# Nanobody edits against enterobactin synthase component D

Target, enterobactin synthase component D from Enterobacterales: METHYSTLSLANHTLHSIRYDPITFSPDDLLWIPHHEKLNRAIVKRQAEHLAGRIAASYAIKQLTGCIEVLKMGDQNEPIWPSGIRGSISHDNNLALSIALNNRDALVGIDIETILNEFGAKQIWQEVITLDEQKQFGDLPFSLGVILAFSAKESLYKALHCHVNRFFDFFSAEVIQITQNTLTLKLTETLAIFPVGAKFTLHWQQLGQQVITLLCCTSFKNYHQFDERDS

Starting nanobody binder, numbered sequentially along the chain: QVQLVESGGGMVQPGGSLRLSCAASGFSILSFYMSWVRRAPGKGPEWVSYIDGLTGTTDYADSVKGRFTISRDNAKNTLYLQMNSLKPEDTALYYCARESRAFDLGPGDIWGQGTQVTVSS

Co-folded model of the target and the binder:
């Protein structure tokens, strides 16, 4: 598969980017992946996306360890990171992103999404946010606010999954603040070790017609913010 | 509580058509990738088609492209697979699957019971 590697920065973290051409994908390209047999019956487009995500992750790991390592797939289709490493993968519109940190206590989640048009946003916003959350958009265009909330909640899910180890929906967290480059989520229920009212600040940026959200925190900073009173 | 129920399978001659339905309950199909997956006799699972619940974007396996159409009815929270120009190799048990948007490719976290499609002379 034809790929183009580059890097970009968000919140002082390096994001590893793979832009790929799905037309050049061959099923034999999957043989590079240890779990390729789990993918044999997937739609070719989905196979190419998975491959691009694993290539992006291999660059992220190589930066940390000096060695290329291809991530395995867990029982819930999550990527299995090397010991002592935490990371996340996302893809959208023939672009795969990955981040990795050499910190086993880090909470890491990344998400990239194409900004919806107004019609698309109006079709889905009630599945993602409440009216109270919508008040946090301020002067943001409605479609941008909706996709930021969606993407931030996806990034939160990825970041917390290794501790929560179950599905939780978009209403398990609420948007309480959006700035020009951050978004803060507050838990509406206790999720494993994360008590109700726990706050998580994500960073975001727009990349053309796409948005990227990143949750990257240590447990200390996250728990310290929680101690300041949740009302 | 969370449930997927397939229907619309049956026996049909080559060149015929069928429409499969998948009724979802306990969640909104808009919040997920939704897939049709099939398992032919003696073979493992094969993804047939998916729809992105967020954007409505669709895609198909090469073996069914141009013959099968995935769609949804948001008001009924129901997924469809229109199957035209059916071939004997389309004979399989067809499943509806919900797939997390957060993680990558793979079998969904919720499956239906499947509906049998048999294409024979």
């Amino acid at each position: 598969m034809e790929t183009h590697y580059s890097t970009l920065s968000l919140a002082n973290h390096t994001l590893h980017s793979i832009r790929y051409d799905p037309i050049t994908f061959s099923p034999d390209d999957l043989l590079w992946i240890p779990h390729h047999e789990k993918l044999n019956r997937a739609i070719v487009k989905r196979q190419a996306e998975h491959l691009a995500g694993r290539i992006a992750a291999s660059y992220a790991i190589k930066q940390l360890t000096g060695c290329i390592e291809v991530l395995k797939m867990g029982d819930q289709n999550e990527p299995i990171w090397p010991s002592g490493i935490r990371g996340s993968i996302s893809h959208d519109n023939n672009l795969a992103l990955s981040i990795a940190l050499n910190n086993r206590d880090a909470l890491v989640g990344i998400d990239i999404e194409t900004i919806l048009n107004e019609f698309g946003a109006k079709q889905i916003w009630q599945e993602v946010i409440t009216l109270d959350e919508q008040k946090q958009f301020g002067d943001l265009p409605f479609s941008l606010g909706v996709i930021l909330a969606f993407s931030a909640k996806e990034s939160l899910y990825k970041a917390l999954h290794c501790h929560v180890n179950r599905f939780f929906d978009f209403f398990s967290a609420e948007v309480i603040q959006i700035t020009q480059n951050t978004l803060t989520l507050k838990l509406t229920e206790t999720l494993a070790i994360f008590p109700v009212g726990a706050k998580f600040t994500l960073h975001w940026q727009q990349l053309g017609q796409q948005v990227i959200t990143l949750l990257c925190c240590t447990s200390f900073k996250n728990y310290h913010q929680f101690d300041e009173r949740d009302s | 509580q969370v449930q997927l129920v397939e229907s619309g399978g049956g026996m049909v001659q080559p060149g015929g058509s069928l429409r499969l339905s998948c009724a979802a309950s306990g969640f909104s199909i808009l919040s997920f990738y939704m897939s049709w997956v099939r398992r032919a006799p003696g073979k493992g699972p094969e993804w047939v088609s998916y729809i992105d619940g967020l954007t409505g974007t669709t895609d198909y396996a090469d073996s069914v492209k141009g013959r099968f159409t995935i769609s949804r009815d948001n008001a009924k929270n129901t997924l469809y697979l229109q199957m035209n120009s059916l071939k004997p190799e389309d004979t399989a048990l067809y499943y509806c699957a919900r797939e997390s948007r957060a993680f990558d490719l793979g079998p969904g976290d919720i499956w239906g019971q499947g509906t049998q499609v048999t294409v024979s002379s």

All structures and binding outcomes are computed predictions, not measurements.

## Trial 1

The predicted affinity of the L54M/A102P variant sank below that of its parent, the starting design. In CDR2, Met54 kept the leucine's contacts with target Leu116, Ile147 and Phe150 and added Ile124. In CDR3, Pro102 preserved the alanine's contacts with target Tyr157 and Lys158. These contacts did not explain the decline.

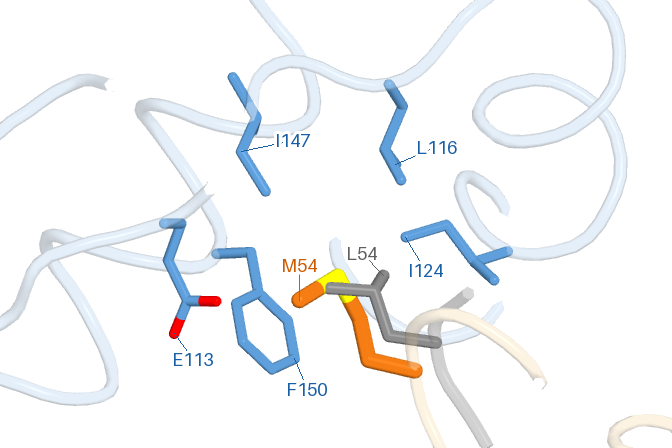
L54M, with the old side chain gray, the new one orange, and target residues including Leu116, Ile124, Ile147 and Phe150 blue. Only one of the repeated predictions is pictured each time, with dashes for its possible hydrogen bonds; the description keeps to bonds found in a majority of the models.

## Trial 2

For E99D/G106K, both in CDR3, predicted affinity was essentially unaltered. The shorter Asp99 kept the salt bridge to target Arg46 but no longer packed against it. Lys106 grazed target Gln76 and Asn77, whereas glycine had lacked a stable contact. Retaining the charge pair may have been sufficient.

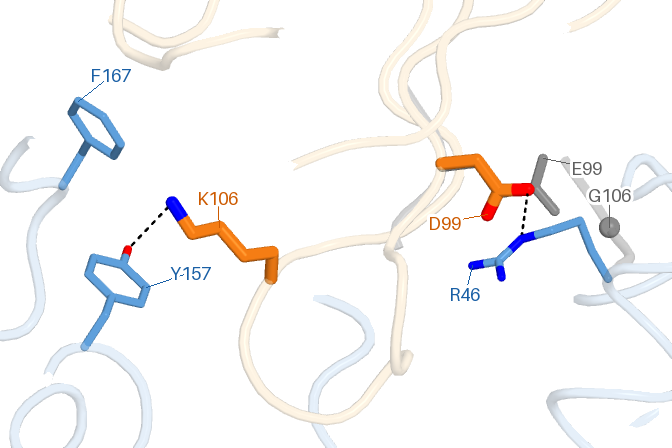
G106K and E99D with target Arg46, Tyr157 and Phe167, the old binder superimposed on the new pose.

## Trial 3

L30N/R101Y was predicted to impair binding severely. In the parent, CDR1 Leu30 lay against target Ile124 and Glu127, and CDR3 Arg101 formed a salt bridge with target Glu113. The variant could not be placed reliably on the target. Loss of the hydrophobic side chain, the positive charge or both could have been responsible.

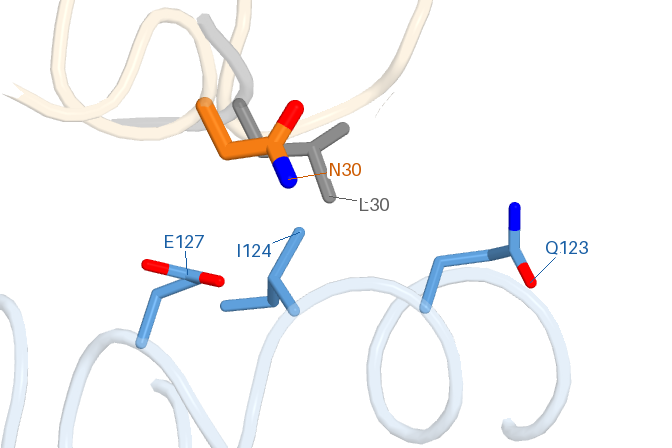
L30N with target Gln123, Ile124 and Glu127.

## Trial 4

When R101K and P107L were put into CDR3, modelled affinity roughly held. Despite its charge, Lys101 did not reproduce the arginine's salt bridge to target Glu113. Leu107 only brushed target Asn77, where proline had made no lasting contact. A new salt bridge between binder Asp104 and target Arg54 may have offered some compensation.

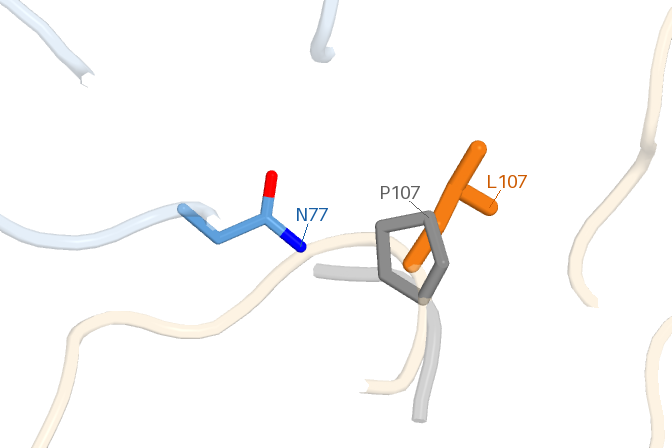
P107L with target Asn77.

## Trial 5

Under S28R/D104T, predicted binding was largely unaffected. CDR1 position 28, previously without a stable partner, gained a salt bridge to target Glu127. In CDR3, Thr104 gave up the aspartate's hydrogen bonds to target His50 and His91. Gain and loss may have cancelled.

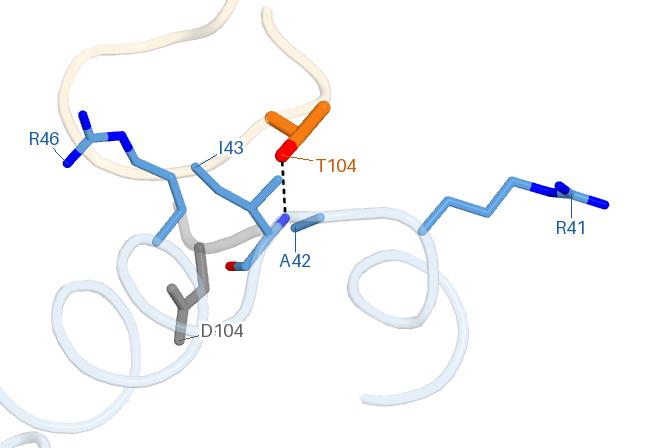
D104T with target Arg41, Ala42, Ile43 and Arg46, the old binder superimposed on the new pose.

## Trial 6

With L105S and P107L introduced into CDR3, binding was predicted to improve. Leu105 had only skimmed the target, whereas Ser105 made a backbone hydrogen bond with target His50 and rested against Asn77. Unlike proline, Leu107 settled against target Lys38, Leu39 and Met73, whose nonpolar portions suit leucine. It had not done so in trial 4, suggesting that the smaller residue at 105 helped it fit. This variant became the parent.

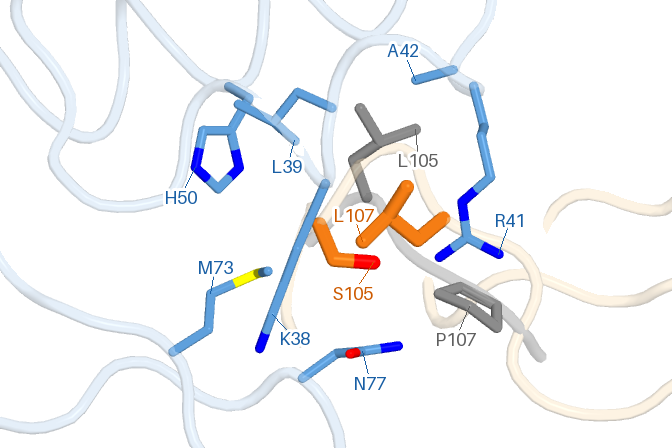
L105S and P107L with target residues including Lys38, Leu39, His50, Met73 and Asn77.

## Trial 7

The S28Y/A102W variant's computed affinity fell below the parent's. Tyr28 packed against target Asp169 and Phe170, where serine had made only glancing contact. Trp102 retained the alanine's contacts with target Tyr157 and Lys158, reached Phe167 and hydrogen-bonded to Glu154. The added contacts did not account for the result, although the bulky indole may have strained the loop.

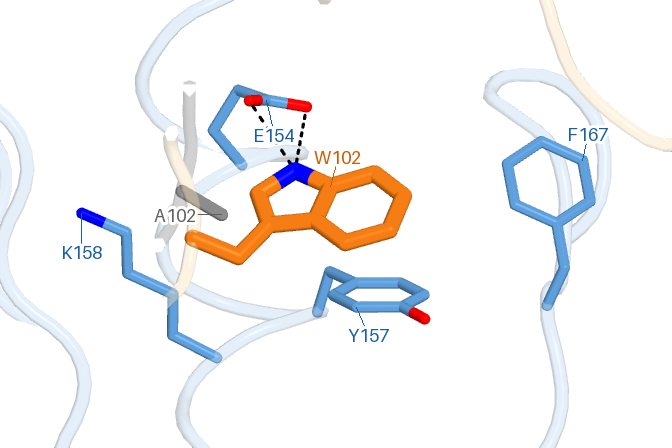
A102W with target Glu154, Tyr157, Lys158 and Phe167.

## Trial 8

For S31G/S100P, predicted affinity improved. In CDR1, Gly31 gave up the serine's hydrogen bond to target Glu154 and contact with Phe167. CDR3 position 100 had no consistent contact before or after. Binder Ser28 gained a hydrogen bond to target Glu127, and framework Trp47 shifted from target Ile43 to Arg41 and Ala42. Glycine frees the backbone and proline restricts it, so the benefit may have come through loop shape. Both edits were carried forward.

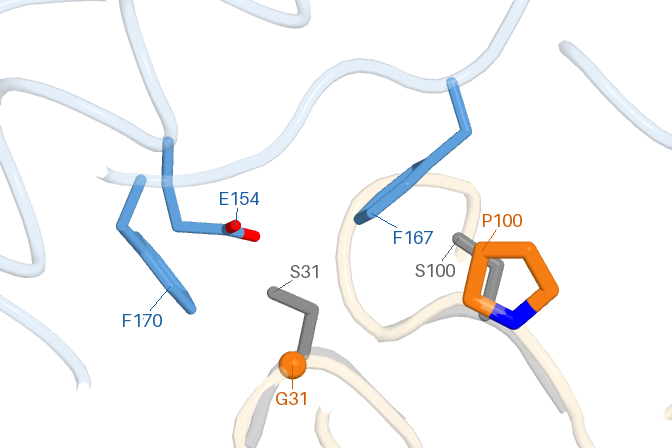
S31G and S100P with target Glu154, Phe167 and Phe170.

## Trial 9

F32Y/S105L greatly impaired modelled binding. CDR1 position 32 stayed against target Phe167, but Leu105 lost the serine's backbone hydrogen bond with target His50 and made only faint contacts. Binder Leu30 also parted from target Phe150 and Phe170, and binder Asp104 lost its salt bridge to target Arg46. Both loops seemed disturbed, and neither edit could be singled out.

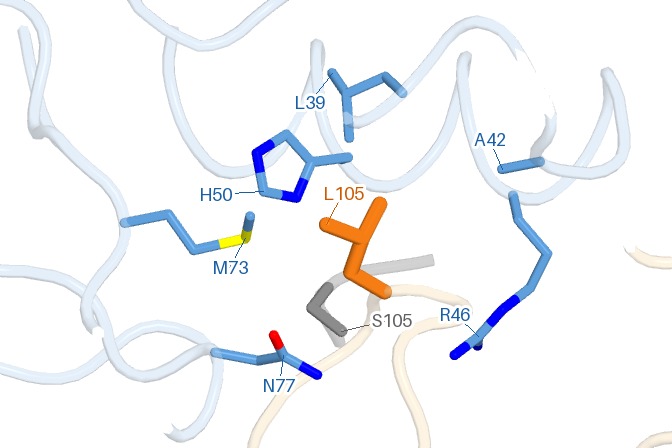
S105L with target residues including Arg46, His50, Met73 and Asn77.

## Trial 10

When I29F and D104S were put into the binder, predicted affinity rose. Ser104 kept the aspartate's hydrogen bonds with target His50 and His91. It gave up the salt bridge to target Arg46 but removed a negative charge near Glu49, plausibly relieving repulsion. CDR1 position 29 made no persistent contact in either form, although neighbouring Leu30 gained target Val128, so an indirect contribution was possible. Both edits entered the parent.

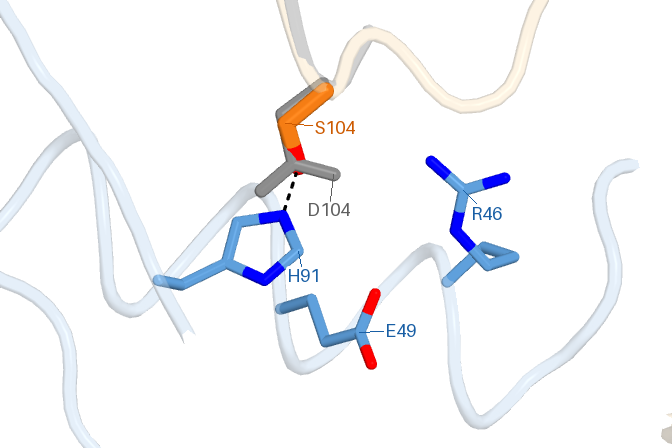
D104S with target Arg46, Glu49 and His91.

## Trial 11

Under D59Y/F103Q, computed binding was worse. CDR3 Phe103 had nestled among target Asn77, Glu78, Pro79, Tyr157 and His161, of which Gln103 retained only Glu78. In CDR2, Tyr59 kept the aspartate's contact with target Lys45 but lost Ile43. A polar amide probably filled the ring's site poorly, though either edit could have contributed.

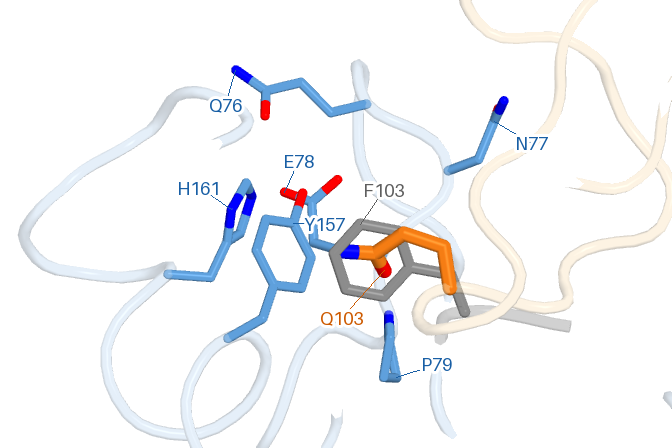
F103Q with target residues including Asn77, Glu78, Pro79, Tyr157 and His161.

## Trial 12

With S105L and L107P introduced, binding was predicted to weaken. Leu105 now packed against target Leu39, Ala42, Arg46 and His50 but lacked the serine's backbone hydrogen bond. Pro107 lost the leucine's hold on target Lys38, Leu39 and Met73. This reversal of trial 6 supported the value of Ser105 and Leu107 as a pair.

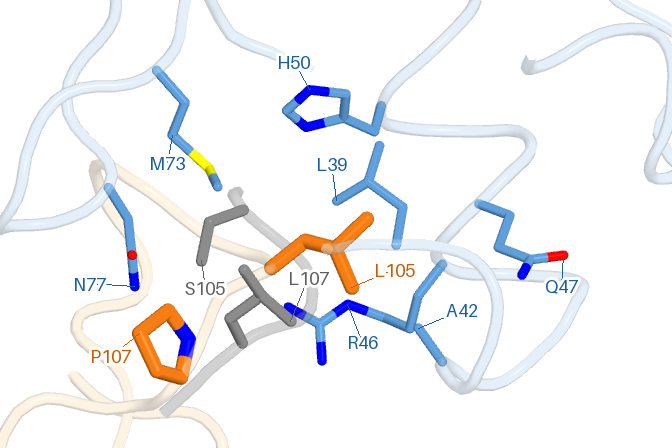
S105L and L107P with target residues including Leu39, Ala42, Arg46, His50 and Met73.

## Trial 13

The Y33S/G108A variant's predicted affinity dropped far below the parent's. In CDR1, Ser33 replaced the tyrosine's packing against target Arg46 with a hydrogen bond. In CDR3, Ala108 lost the glycine's backbone hydrogen bond with target Asn77. Framework Gly44 and Glu46 also lost their links to target Arg41, suggesting that removing the ring, constraining the backbone or both had shifted the binder.

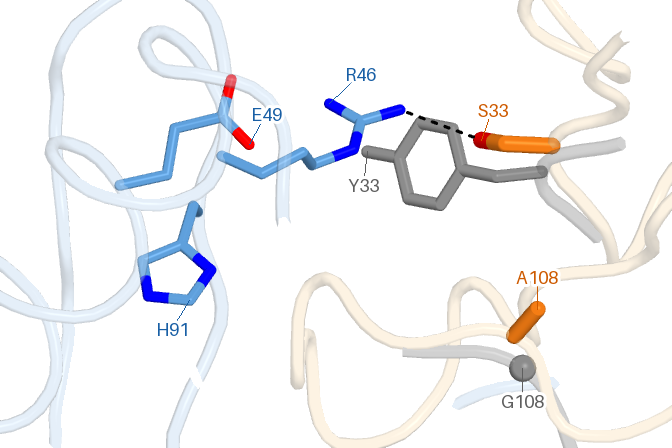
Y33S and G108A with target Arg46, Glu49 and His91.

## Trial 14

For G31L/F103D, modelled affinity was severely compromised. Asp103 scarcely reached the site that phenylalanine had filled, and a carboxylate is probably ill suited near target Glu78 and Pro79. Where glycine had made little contact, Leu31 lay against target Glu127, Val128, Phe150 and Phe170. It apparently displaced binder Leu30, which lost target Ile124, Glu127 and Val128. The two effects could not be separated.

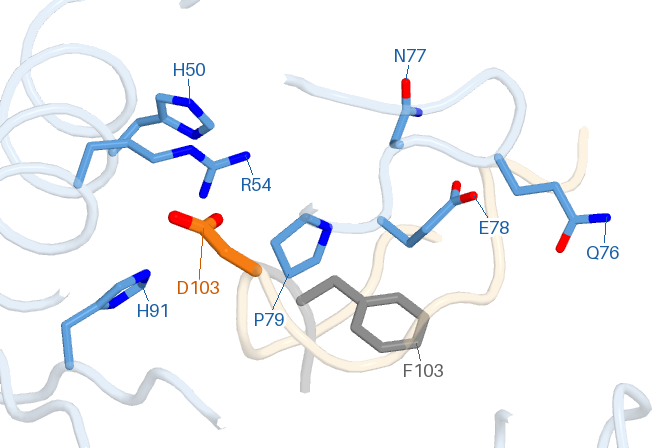
F103D with target residues including Asn77, Glu78, Pro79 and His91.

## Trial 15

Y33F/G108D was predicted to impair binding. Phe33 still lay against target Arg46, while Asp108 kept the backbone hydrogen bond with target Asn77 and added a salt bridge to Arg41. Framework Glu46 and Trp47, however, lost their bonds to that arginine. The new carboxylate may have competed for it, though a role for the missing tyrosine hydroxyl was not excluded.

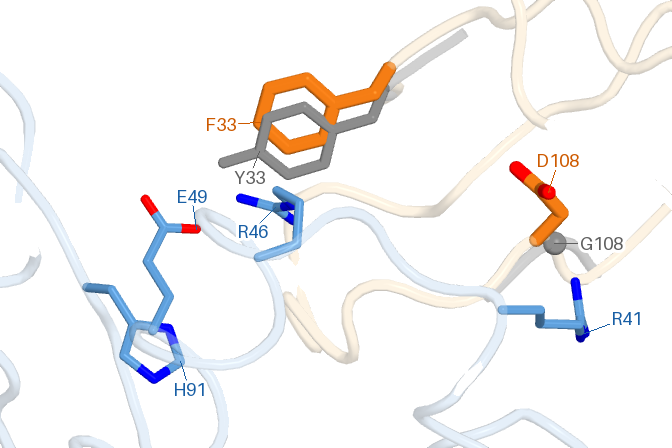
Y33F and G108D with target Arg41, Arg46, Glu49 and His91.

## Final design and target preferences

The best design overall came from trial 10: QVQLVESGGGMVQPGGSLRLSCAASGFSFLGFYMSWVRRAPGKGPEWVSYIDGLTGTTDYADSVKGRFTISRDNAKNTLYLQMNSLKPEDTALYYCAREPRAFSSGLGDIWGQGTQVTVSS

It carried I29F, S31G, S100P, D104S, L105S and P107L. Its interface was modelled with confidence, and it was predicted to bind far better than the starting design.

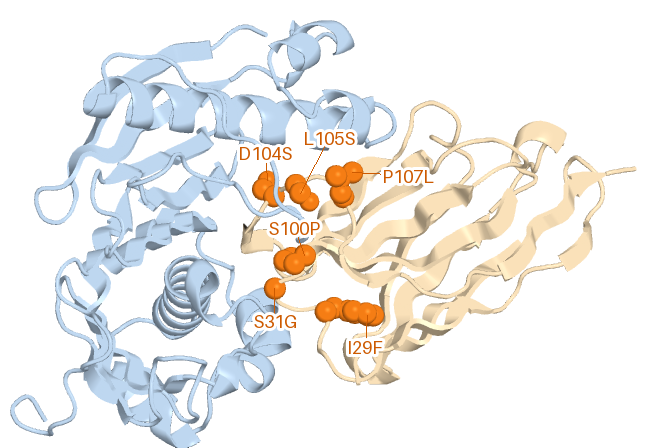
The final complex, with the target pale blue, the binder pale orange and side chains that differ from the start as orange spheres.

The predictions favored hydrophobic side chains at separate sites. Binder Leu30 and Leu54 together covered target Ile124, Val128, Ile147, Phe150 and Phe170. Binder Phe103 set its ring against target Pro79, Tyr157 and His161, and binder Leu107 reached target Leu39 and Met73.

Around these anchors, the favored designs had small residues: Gly31, Ala102, Ser104, Ser105 and Gly108, the last four making backbone hydrogen bonds with the target. Phe29 and Pro100 accompanied predicted gains without steady contacts of their own. Target Arg46 was met by the binder's aromatic Tyr33 and acidic Glu99, target Glu113 by binder Arg101, and target Arg41 by framework Gly44, Glu46 and Trp47.

Because edits were always paired, single-position preferences remained inferences. With that caveat, the predictions favored avoiding polar replacements at binder positions 30 and 103, bulk at 31, 102 and 105, and changes to Tyr33 and Gly108 that loosen the framework's hold on target Arg41. Added contacts alone did not ensure better predicted binding, particularly when established ones were displaced.